Side-chain changes in an antibody Fv directed at a flavin reductase-like protein

A glutamate projects from a strand of the target, a flavin reductase-like domain-containing protein, and two loops of an antibody Fv gather around it. The rest of the site comprises neighbouring strands, the end of a helix and a loop with two consecutive prolines. All structures and binding effects described here are computed, not measured.

Target sequence: MRLFPTGVALLCTGTGDKAVGMTINALMSVSLTPPRILVSVLNTARAHPVLSASRSFTVHLLSDRQTTTAGQFASREKPAGTALEDLVEQDVLPGALATLWCSVEEVFQGGDHSLFLSRVESIGHGEEDGEPLIFHRGALGTKQQ

Starting Fv: VH: QVQLQESGPGLVKPSETLSLTCTVSGFSVKYTSVHWVRQAPGKGLEWLGVIYFTEQTQYNTPFTSRLTISVDTSKNQFSLKLSSVTAADTAVYYCARLSSAESSHWGQGTLVTVSS VL: EIVLTQSPDFQSVTPKEKVTITCRASQSVSFLLHWYQQKPDQSPKLLIKHADILESGIPSRFSGSGSGTDFTLTINSLEAEDAATYYCQQTRADLWTFGQGTKLEIK

Folding the sequences together gives this model.
């Protein structure tokens, strides 16, 4: 899978003290009618129990100017709670290409990951002219690398 | 602040087309989905259908031949048209943003009476 | 079509009592069952989403439980302002449906 480039996104879920985020690249468009996506979340990830309980989340599609944000939320010492809410005020992440507001409809077991089939209830545009952040060969970059 | 407001004629003659507009503020109709729900006097809630932010629609089965839901992004409005109405279509009609990831918001509703 | 059947249709209750309303689905809706409150001459108001998640701003005396086909809305210590009609709604199928409603009145 290291040879397959992907986009990169920030998944956020929970509120207040329980707010958590994680960097993801396991995102798939599933349906247009209704609009649906699929996200894959490791069963042991901190976000997993919060997402399972809240059954709602946002996905921020990251631009190539957000490598630091992506790295921060892929690490073990990522912002959470009010620190996360300070970075993503009212579900807006500055610099992101777009934001998806999602509601979980089904959860499937994929071995060590859970698959969250979710409805996209609205979208928000951000820096739509921006270049996407790419994950390829274990590294973050831009398609100009 | 999200707000939805239904408007249209309060009286429609049988066999004619019921036509309503939902004017929204606090969000763009271009980026979110809107549902239509009705309630006959003294009766329960009946889901009519949805228009998704992709502009595709789904309608409740009894209405598939008579119902059209549409969007006008330039006016930030949704529309409902129900053709060939009868007295059974007398109801309060609501437009609503029904969301579990965000808060849900309903219009105040508008009564439409079908009478000769 | 998924039919939602609520019980009871009507209940007269005393303030401070615990009230339980049920919703039974004709086929499984998983956790995709929601509860609304509607007071006379008002629009419906979402109380509980996804069977058991309390909507923001709703008093903690409201709670929901259940999954699959059998769901319950509970009001723990009823207040006079809770006199209303309550509806369950499923969003599991593409065609959404509401229950027939349960009217609560205060004695």

Residues are numbered sequentially along each chain, not by an antibody convention. Binder residues carry the label VH or VL, and unlabelled residues, such as that glutamate, Glu121, belong to the target. Each mutant is made from, and compared with, the best design so far, called the parent sequence.

1. The mutant with glutamate in place of VH Tyr31, modelled in complex with the target, is seemingly no different as a binder. In CDR-H1, the tyrosine lies against Ile123 and His125, and its backbone hydrogen-bonds to that of Ile123. Glutamate keeps both interactions with Ile123 but gives up His125, while VH Glu102 loses a hydrogen bond to Trp101. The backbone pairing probably matters more here than the ring. The parent sequence is kept.

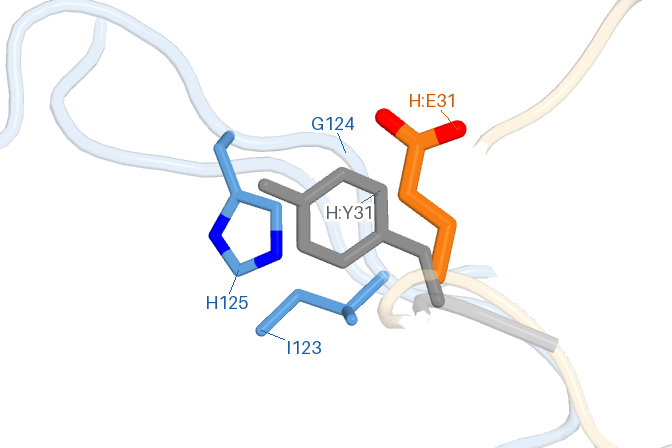
Glutamate (orange) in place of VH Tyr31 (gray), beside target Ile123, Gly124 and His125 (blue). Only one of the repeated predictions is pictured each time, with dashes for its possible hydrogen bonds; a bond that most other predictions lack is treated as absent in the text.

2. Glutamine in place of VH Glu102 is predicted to strengthen the interaction with the target. This CDR-H3 residue still rests on Trp101, but its hydrogen bond moves from Trp101 to Ser122, and VH Thr32 also settles against Ser122. An amide can donate as well as accept hydrogen bonds, and removing a negative charge near Glu121 may help too. This mutant becomes the parent sequence.

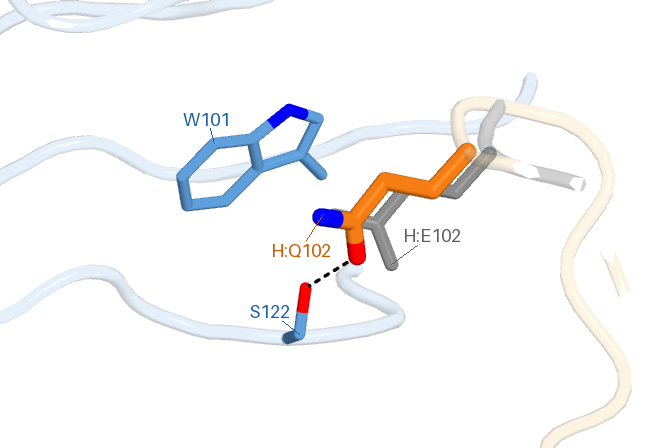
Glutamine in place of VH Glu102, with target Trp101 and Ser122.

3. With lysine in place of VH Ser99, the complex shows impaired binding in the model. The serine, in CDR-H3, hydrogen-bonds to Glu121. Despite its opposite charge, lysine forms no salt bridge there, lying along the glutamate and bonding to Ser122 instead. VH Ser100 gains hydrogen bonds to Ser103 and Glu121, but VH Ala101 leaves Trp101 and Cys102, and VH Thr32 leaves Ser122. The long side chain appears to crowd its neighbours, and it is not retained.

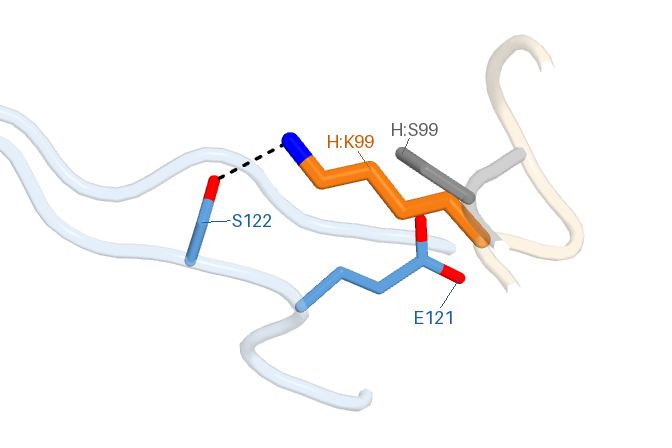
Lysine in place of VH Ser99, with target Glu121 and Ser122.

4. In models of the complex, the mutant with glutamate in place of VH Ser99 and aspartate in place of VH Ser100 binds less favorably than the parent sequence. The new glutamate replaces a hydrogen bond to Glu121 with a close approach of like charges. The aspartate keeps the backbone bond to Glu121 and adds a hydrogen bond to Ser103, but packing is lost between VH Thr32 and Ser122 and between VH Ala101 and Cys102. Repulsion is a likely cause, although the two mutations cannot be judged separately. Neither is kept.

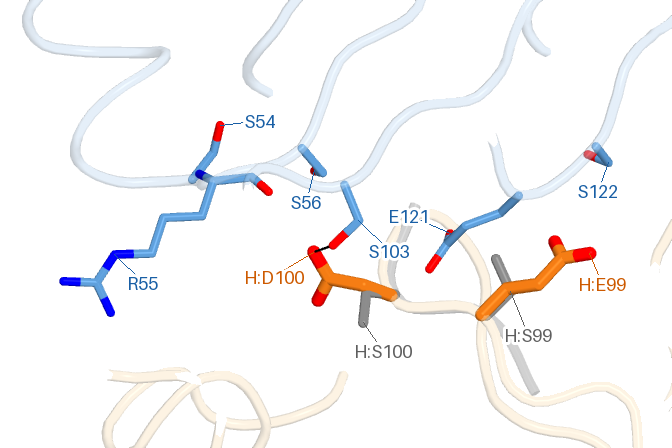
Glutamate and aspartate in place of VH Ser99 and VH Ser100, respectively, near target Arg55, Ser103, Glu121 and Ser122.

5. Modelled with the target, the mutant with serine in place of VH Phe53 appears to be a weaker binder. This CDR-H2 ring spans two parts of the site, touching Pro35 in the loop and the strand from Val120 to Ile123. Serine only grazes Pro35 and Ile123, and presumably leaves much of that surface uncovered. Phenylalanine stays.

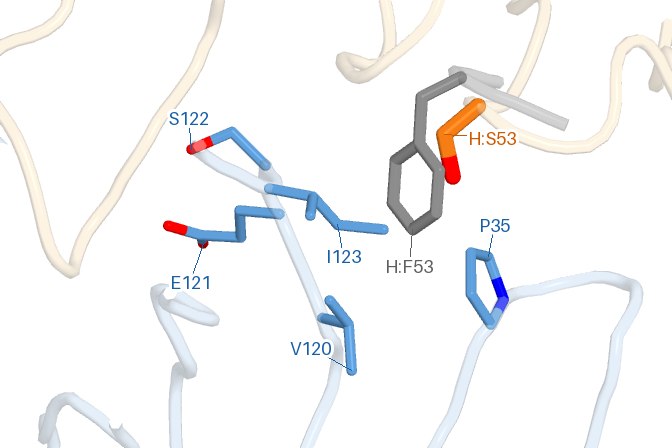
Serine in place of VH Phe53, with target Pro35 and Val120 to Ile123.

6. The expected effect of tyrosine in place of VH Gln102 is to weaken the interaction. The ring contacts Trp101 and Ser122 but lacks glutamine's hydrogen bond to the latter. VH Tyr31 gains a backbone hydrogen bond to Ser122, while VH Thr32 loses its packing there. Of the three residues tried at this position, only glutamine bonds to Ser122, which suggests that a well-placed polar group counts for more than bulk. The parent sequence stands.

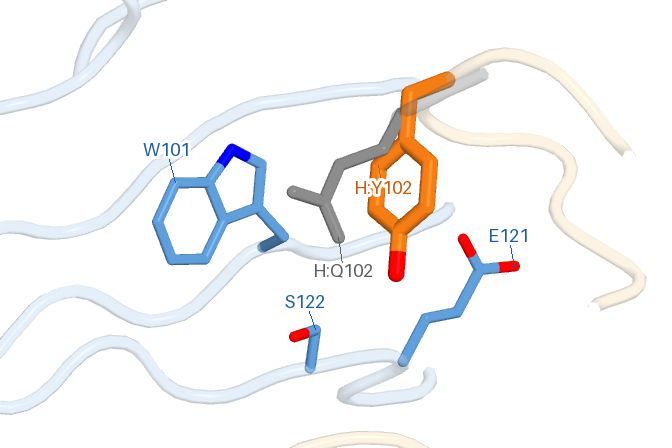
Tyrosine in place of VH Gln102, with target Trp101, Glu121 and Ser122.

7. With asparagine in place of VH Gln58, the complex shows essentially unchanged predicted binding. The glutamine reaches from CDR-H2 to Thr33, whereas asparagine, one methylene shorter, makes no lasting contact with the target. That contact therefore seems to contribute little. The mutation is not carried forward.

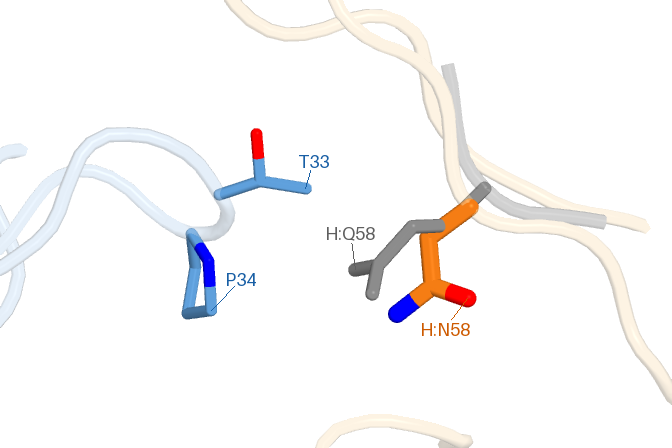
Asparagine in place of VH Gln58, with target Thr33 and Pro34.

8. The mutant with glycine in place of VH Tyr52 is computed to bind less favorably than the parent sequence. This CDR-H2 tyrosine covers Thr33, Pro34 and Pro35, and aromatic faces generally pair well with proline rings. Glycine has no side chain to offer the loop. Other contacts also lapse: VH Gln58 with Thr33, VH Thr32 with Ser122, and the salt bridge from VL Asp94 to Arg36. The tyrosine, which may thus help to seat both chains, remains.

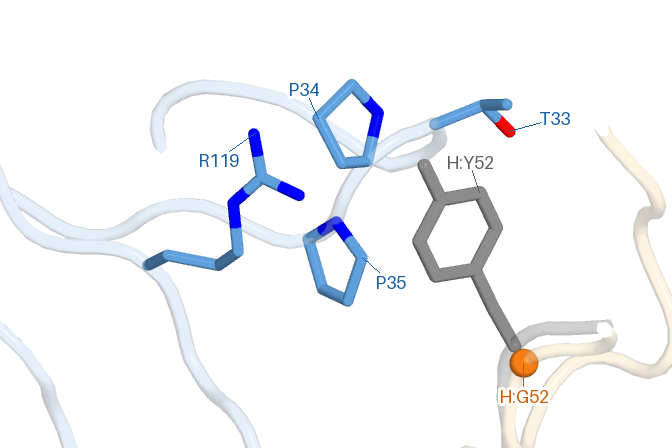
Glycine in place of VH Tyr52, with target Thr33, Pro34, Pro35 and Arg119.

9. The mutant with threonine in place of VH Ser99 and tryptophan in place of VL Ile53 is, as modelled, seemingly a weaker binder. Threonine touches Glu121 without reproducing serine's hydrogen bond. In CDR-L2, isoleucine lies on Ser54 and Arg55, whereas tryptophan shifts to Ala53 and Ser54 on the target's helix. VH Ser100 gains hydrogen bonds to Ser56, Ser103 and Glu121, but these evidently do not compensate. Either mutation could be responsible, and both are dropped.

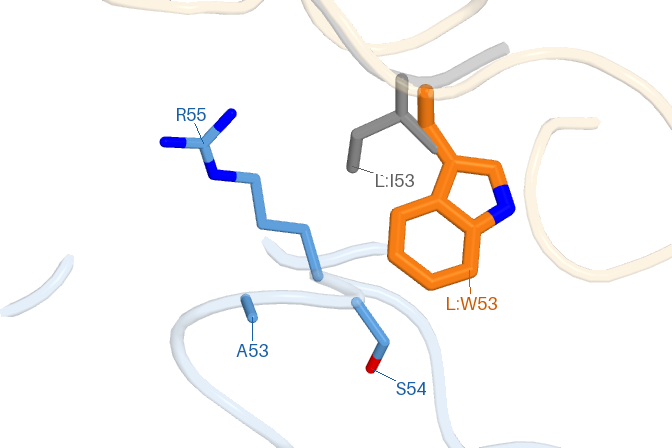
Tryptophan in place of VL Ile53, with target Ala53, Ser54 and Arg55.

10. Lysine in place of VH Ser33, together with alanine in place of VL Ile53, is predicted to weaken the interaction greatly. In the parent sequence, the CDR-H1 serine just brushes Glu121 and the isoleucine covers Ser54 and Arg55. The mutant cannot be placed reliably on the target, so there are no new contacts to explain the result. Lysine may not fit, or alanine may give up useful packing, but both ideas are conjecture. Neither mutation is kept.

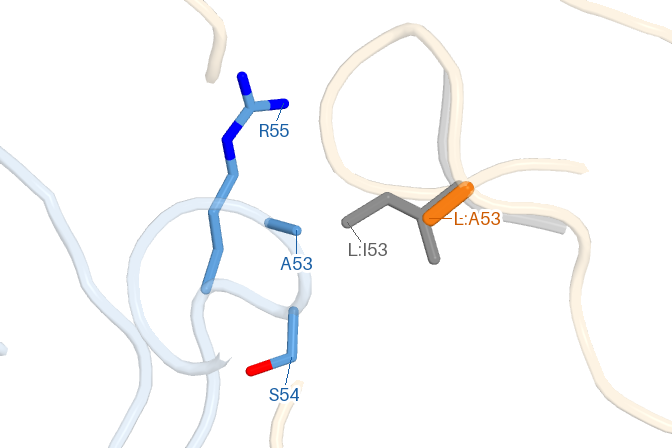
Alanine in place of VL Ile53, with target Ala53, Ser54 and Arg55.

11. With phenylalanine in place of VH Ser100, the modelled complex shows improved binding. The backbone hydrogen bond to Glu121 persists, and the adjacent VH Ala101 now presses against Ser103. The ring itself acquires no clear partner on the target, so the contacts explain the gain only in part. It may act indirectly, by shaping CDR-H3. This mutant, which also carries VH Gln102, becomes the parent sequence.

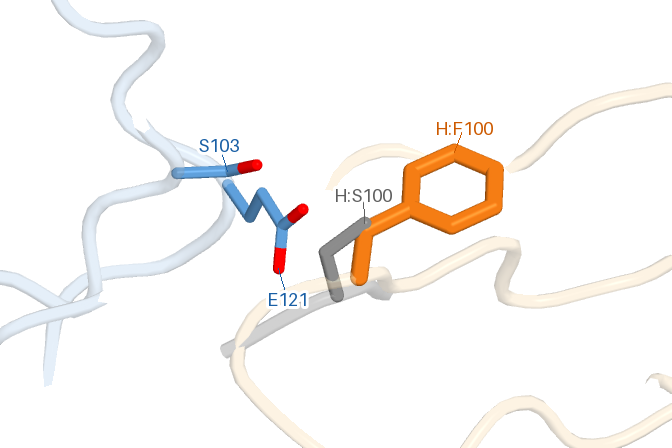
Phenylalanine in place of VH Ser100, with target Ser103 and Glu121.

12. In models of the complex, the mutant with histidine in place of VH Tyr52 binds about as favorably as the parent sequence. The smaller ring loses Thr33 but still lies on Pro34 and Pro35. Set beside the glycine mutant, this suggests that covering the prolines is the main job of the position. Tyrosine is retained.

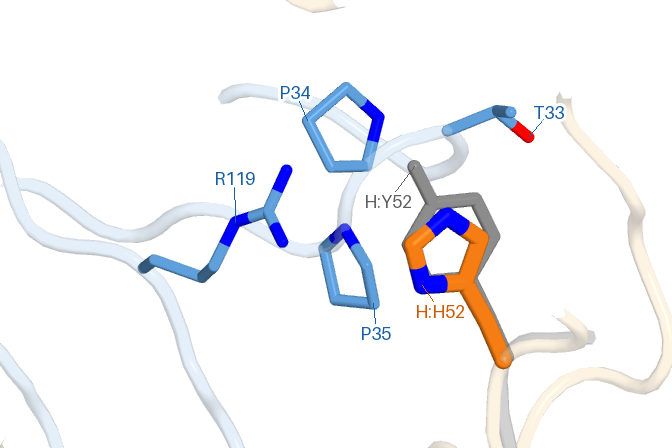
Histidine in place of VH Tyr52, with target Thr33, Pro34, Pro35 and Arg119.

13. Asparagine in place of VH Gln58, now modelled alongside VH Phe100, seemingly makes no difference to binding. The shorter amide again falls out of contact with Thr33. Agreement between two backgrounds supports the view that this contact is dispensable. The parent sequence is unchanged.

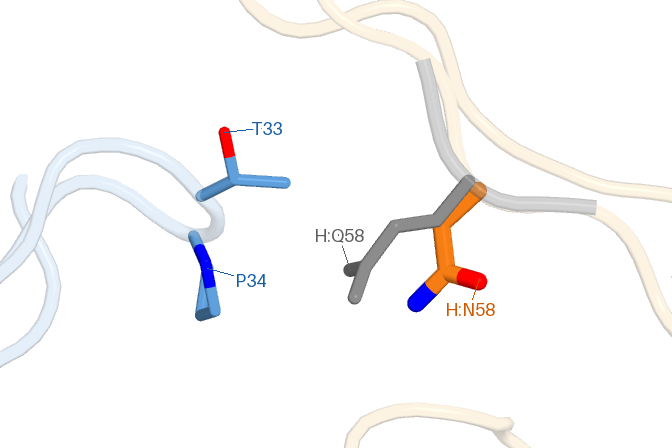
Asparagine in place of VH Gln58, near target Thr33 and Pro34.

14. Glutamine in place of VL Phe31, combined with tyrosine in place of VL Asp94, is expected to weaken the interaction severely. The CDR-L1 phenylalanine lies across Arg55, Val104 and Glu105. Glutamine touches and hydrogen-bonds to Arg55 but abandons the other two. In CDR-L3, tyrosine meets Pro34 but cannot make aspartate's salt bridge to Arg36. Elsewhere, VH Gln56 gains a hydrogen bond to Thr33 and VH Thr32 loses its packing on Ser122. The lost aromatic cover and the lost charge pair may both contribute, in unknown shares. Both mutations are discarded.

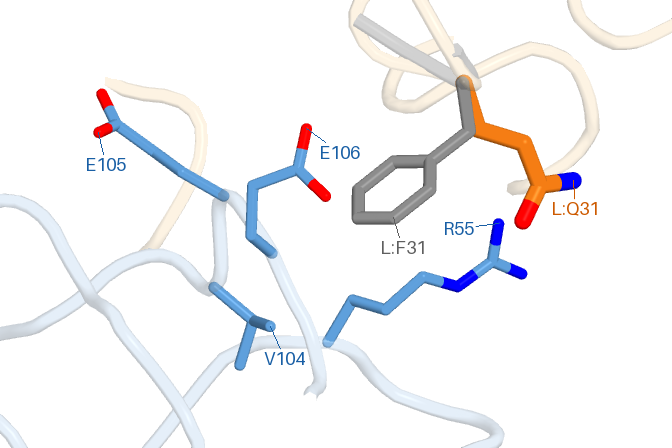
Glutamine in place of VL Phe31, with target Arg55, Val104, Glu105 and Glu106.

15. With glutamate in place of VH Tyr31 and aspartate in place of VH Gln56, the complex shows improved predicted binding. The glutamate again holds Ile123 and releases His125. In CDR-H2, aspartate keeps glutamine's contact with Thr33 and adds a hydrogen bond, as suits a carboxylate beside a threonine. VH Thr32 exchanges its packing on Ser122 for hydrogen bonds to that residue and to the Glu121 backbone. VH Glu31 alone was neutral in an earlier background, but the aspartate is untested alone, so the gain is assigned to the pair. Both enter the parent sequence.

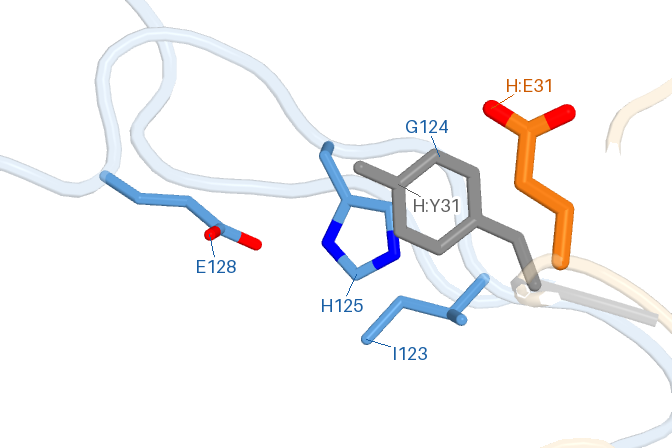
Glutamate in place of VH Tyr31, with target Ile123, Gly124, His125 and Glu128.

16. The mutant with tyrosine in place of VH Phe53 is computed to bind about as favorably as the parent sequence. Its ring keeps Pro35, Val120, Glu121 and Ile123, losing only Ser122. Unlike serine, it preserves the broad aromatic surface, and the added hydroxyl seems to be tolerated without benefit. Phenylalanine is kept.

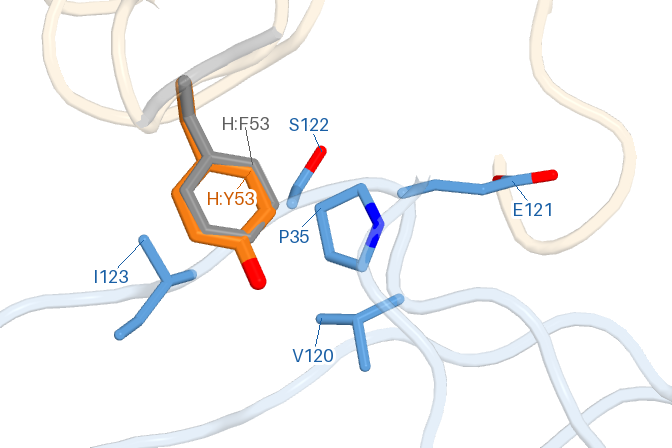
Tyrosine in place of VH Phe53, with target Pro35 and Val120 to Ile123.

The highest-ranked design is mutant 15, which carries VH Glu31, VH Asp56, VH Phe100 and VH Gln102 with an unchanged VL. It is predicted to bind far better than the starting Fv, and its interface is modelled with confidence.

Final Fv: VH: QVQLQESGPGLVKPSETLSLTCTVSGFSVKETSVHWVRQAPGKGLEWLGVIYFTEDTQYNTPFTSRLTISVDTSKNQFSLKLSSVTAADTAVYYCARLSFAQSSHWGQGTLVTVSS VL: EIVLTQSPDFQSVTPKEKVTITCRASQSVSFLLHWYQQKPDQSPKLLIKHADILESGIPSRFSGSGSGTDFTLTINSLEAEDAATYYCQQTRADLWTFGQGTKLEIK

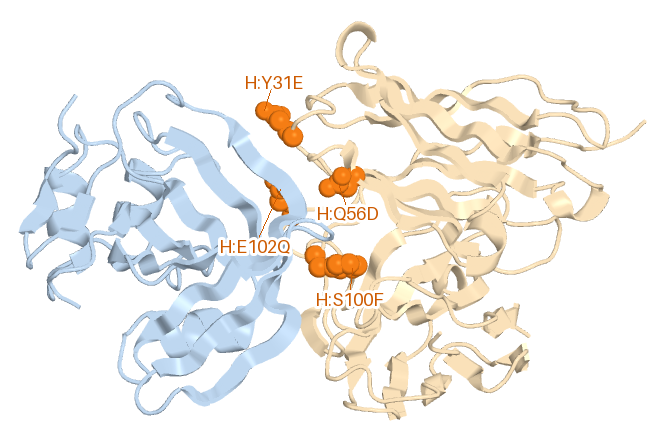
The whole final complex, with the target in pale blue, the binder in pale orange and the side chains that differ from the start as orange spheres.

Along the target strand from Glu121 to Ile123, the predictions favor closely fitted hydrogen bonds. VH Ser99 and VH Thr32 engage Glu121, as do backbone bonds from VH Phe100 and VH Ala101. At VH position 102, glutamine reaches Ser122 and is preferred to glutamate or tyrosine. VH position 100 does better with phenylalanine than with serine, and VH position 31 pairs with the Ile123 backbone as either tyrosine or glutamate.

At the proline loop, the predictions favor rings: tyrosine or histidine at VH position 52, and phenylalanine or tyrosine at VH position 53. VH Asp56 beside Thr33 is favored in company with VH Glu31, while VH position 58 accepts either amide. The evidence for VL comes only from double mutants, but it supports keeping nonpolar VL Phe31 and VL Ile53 around Arg55, and VL Asp94 opposite Arg36. The salt bridges from VL Asp52 to Arg55 and from VL Arg92 to Glu106 are present but untested. The predictions argue against trading the CDR-H2 rings for small residues, and against putting a larger side chain at VH position 99, even one whose charge complements Glu121.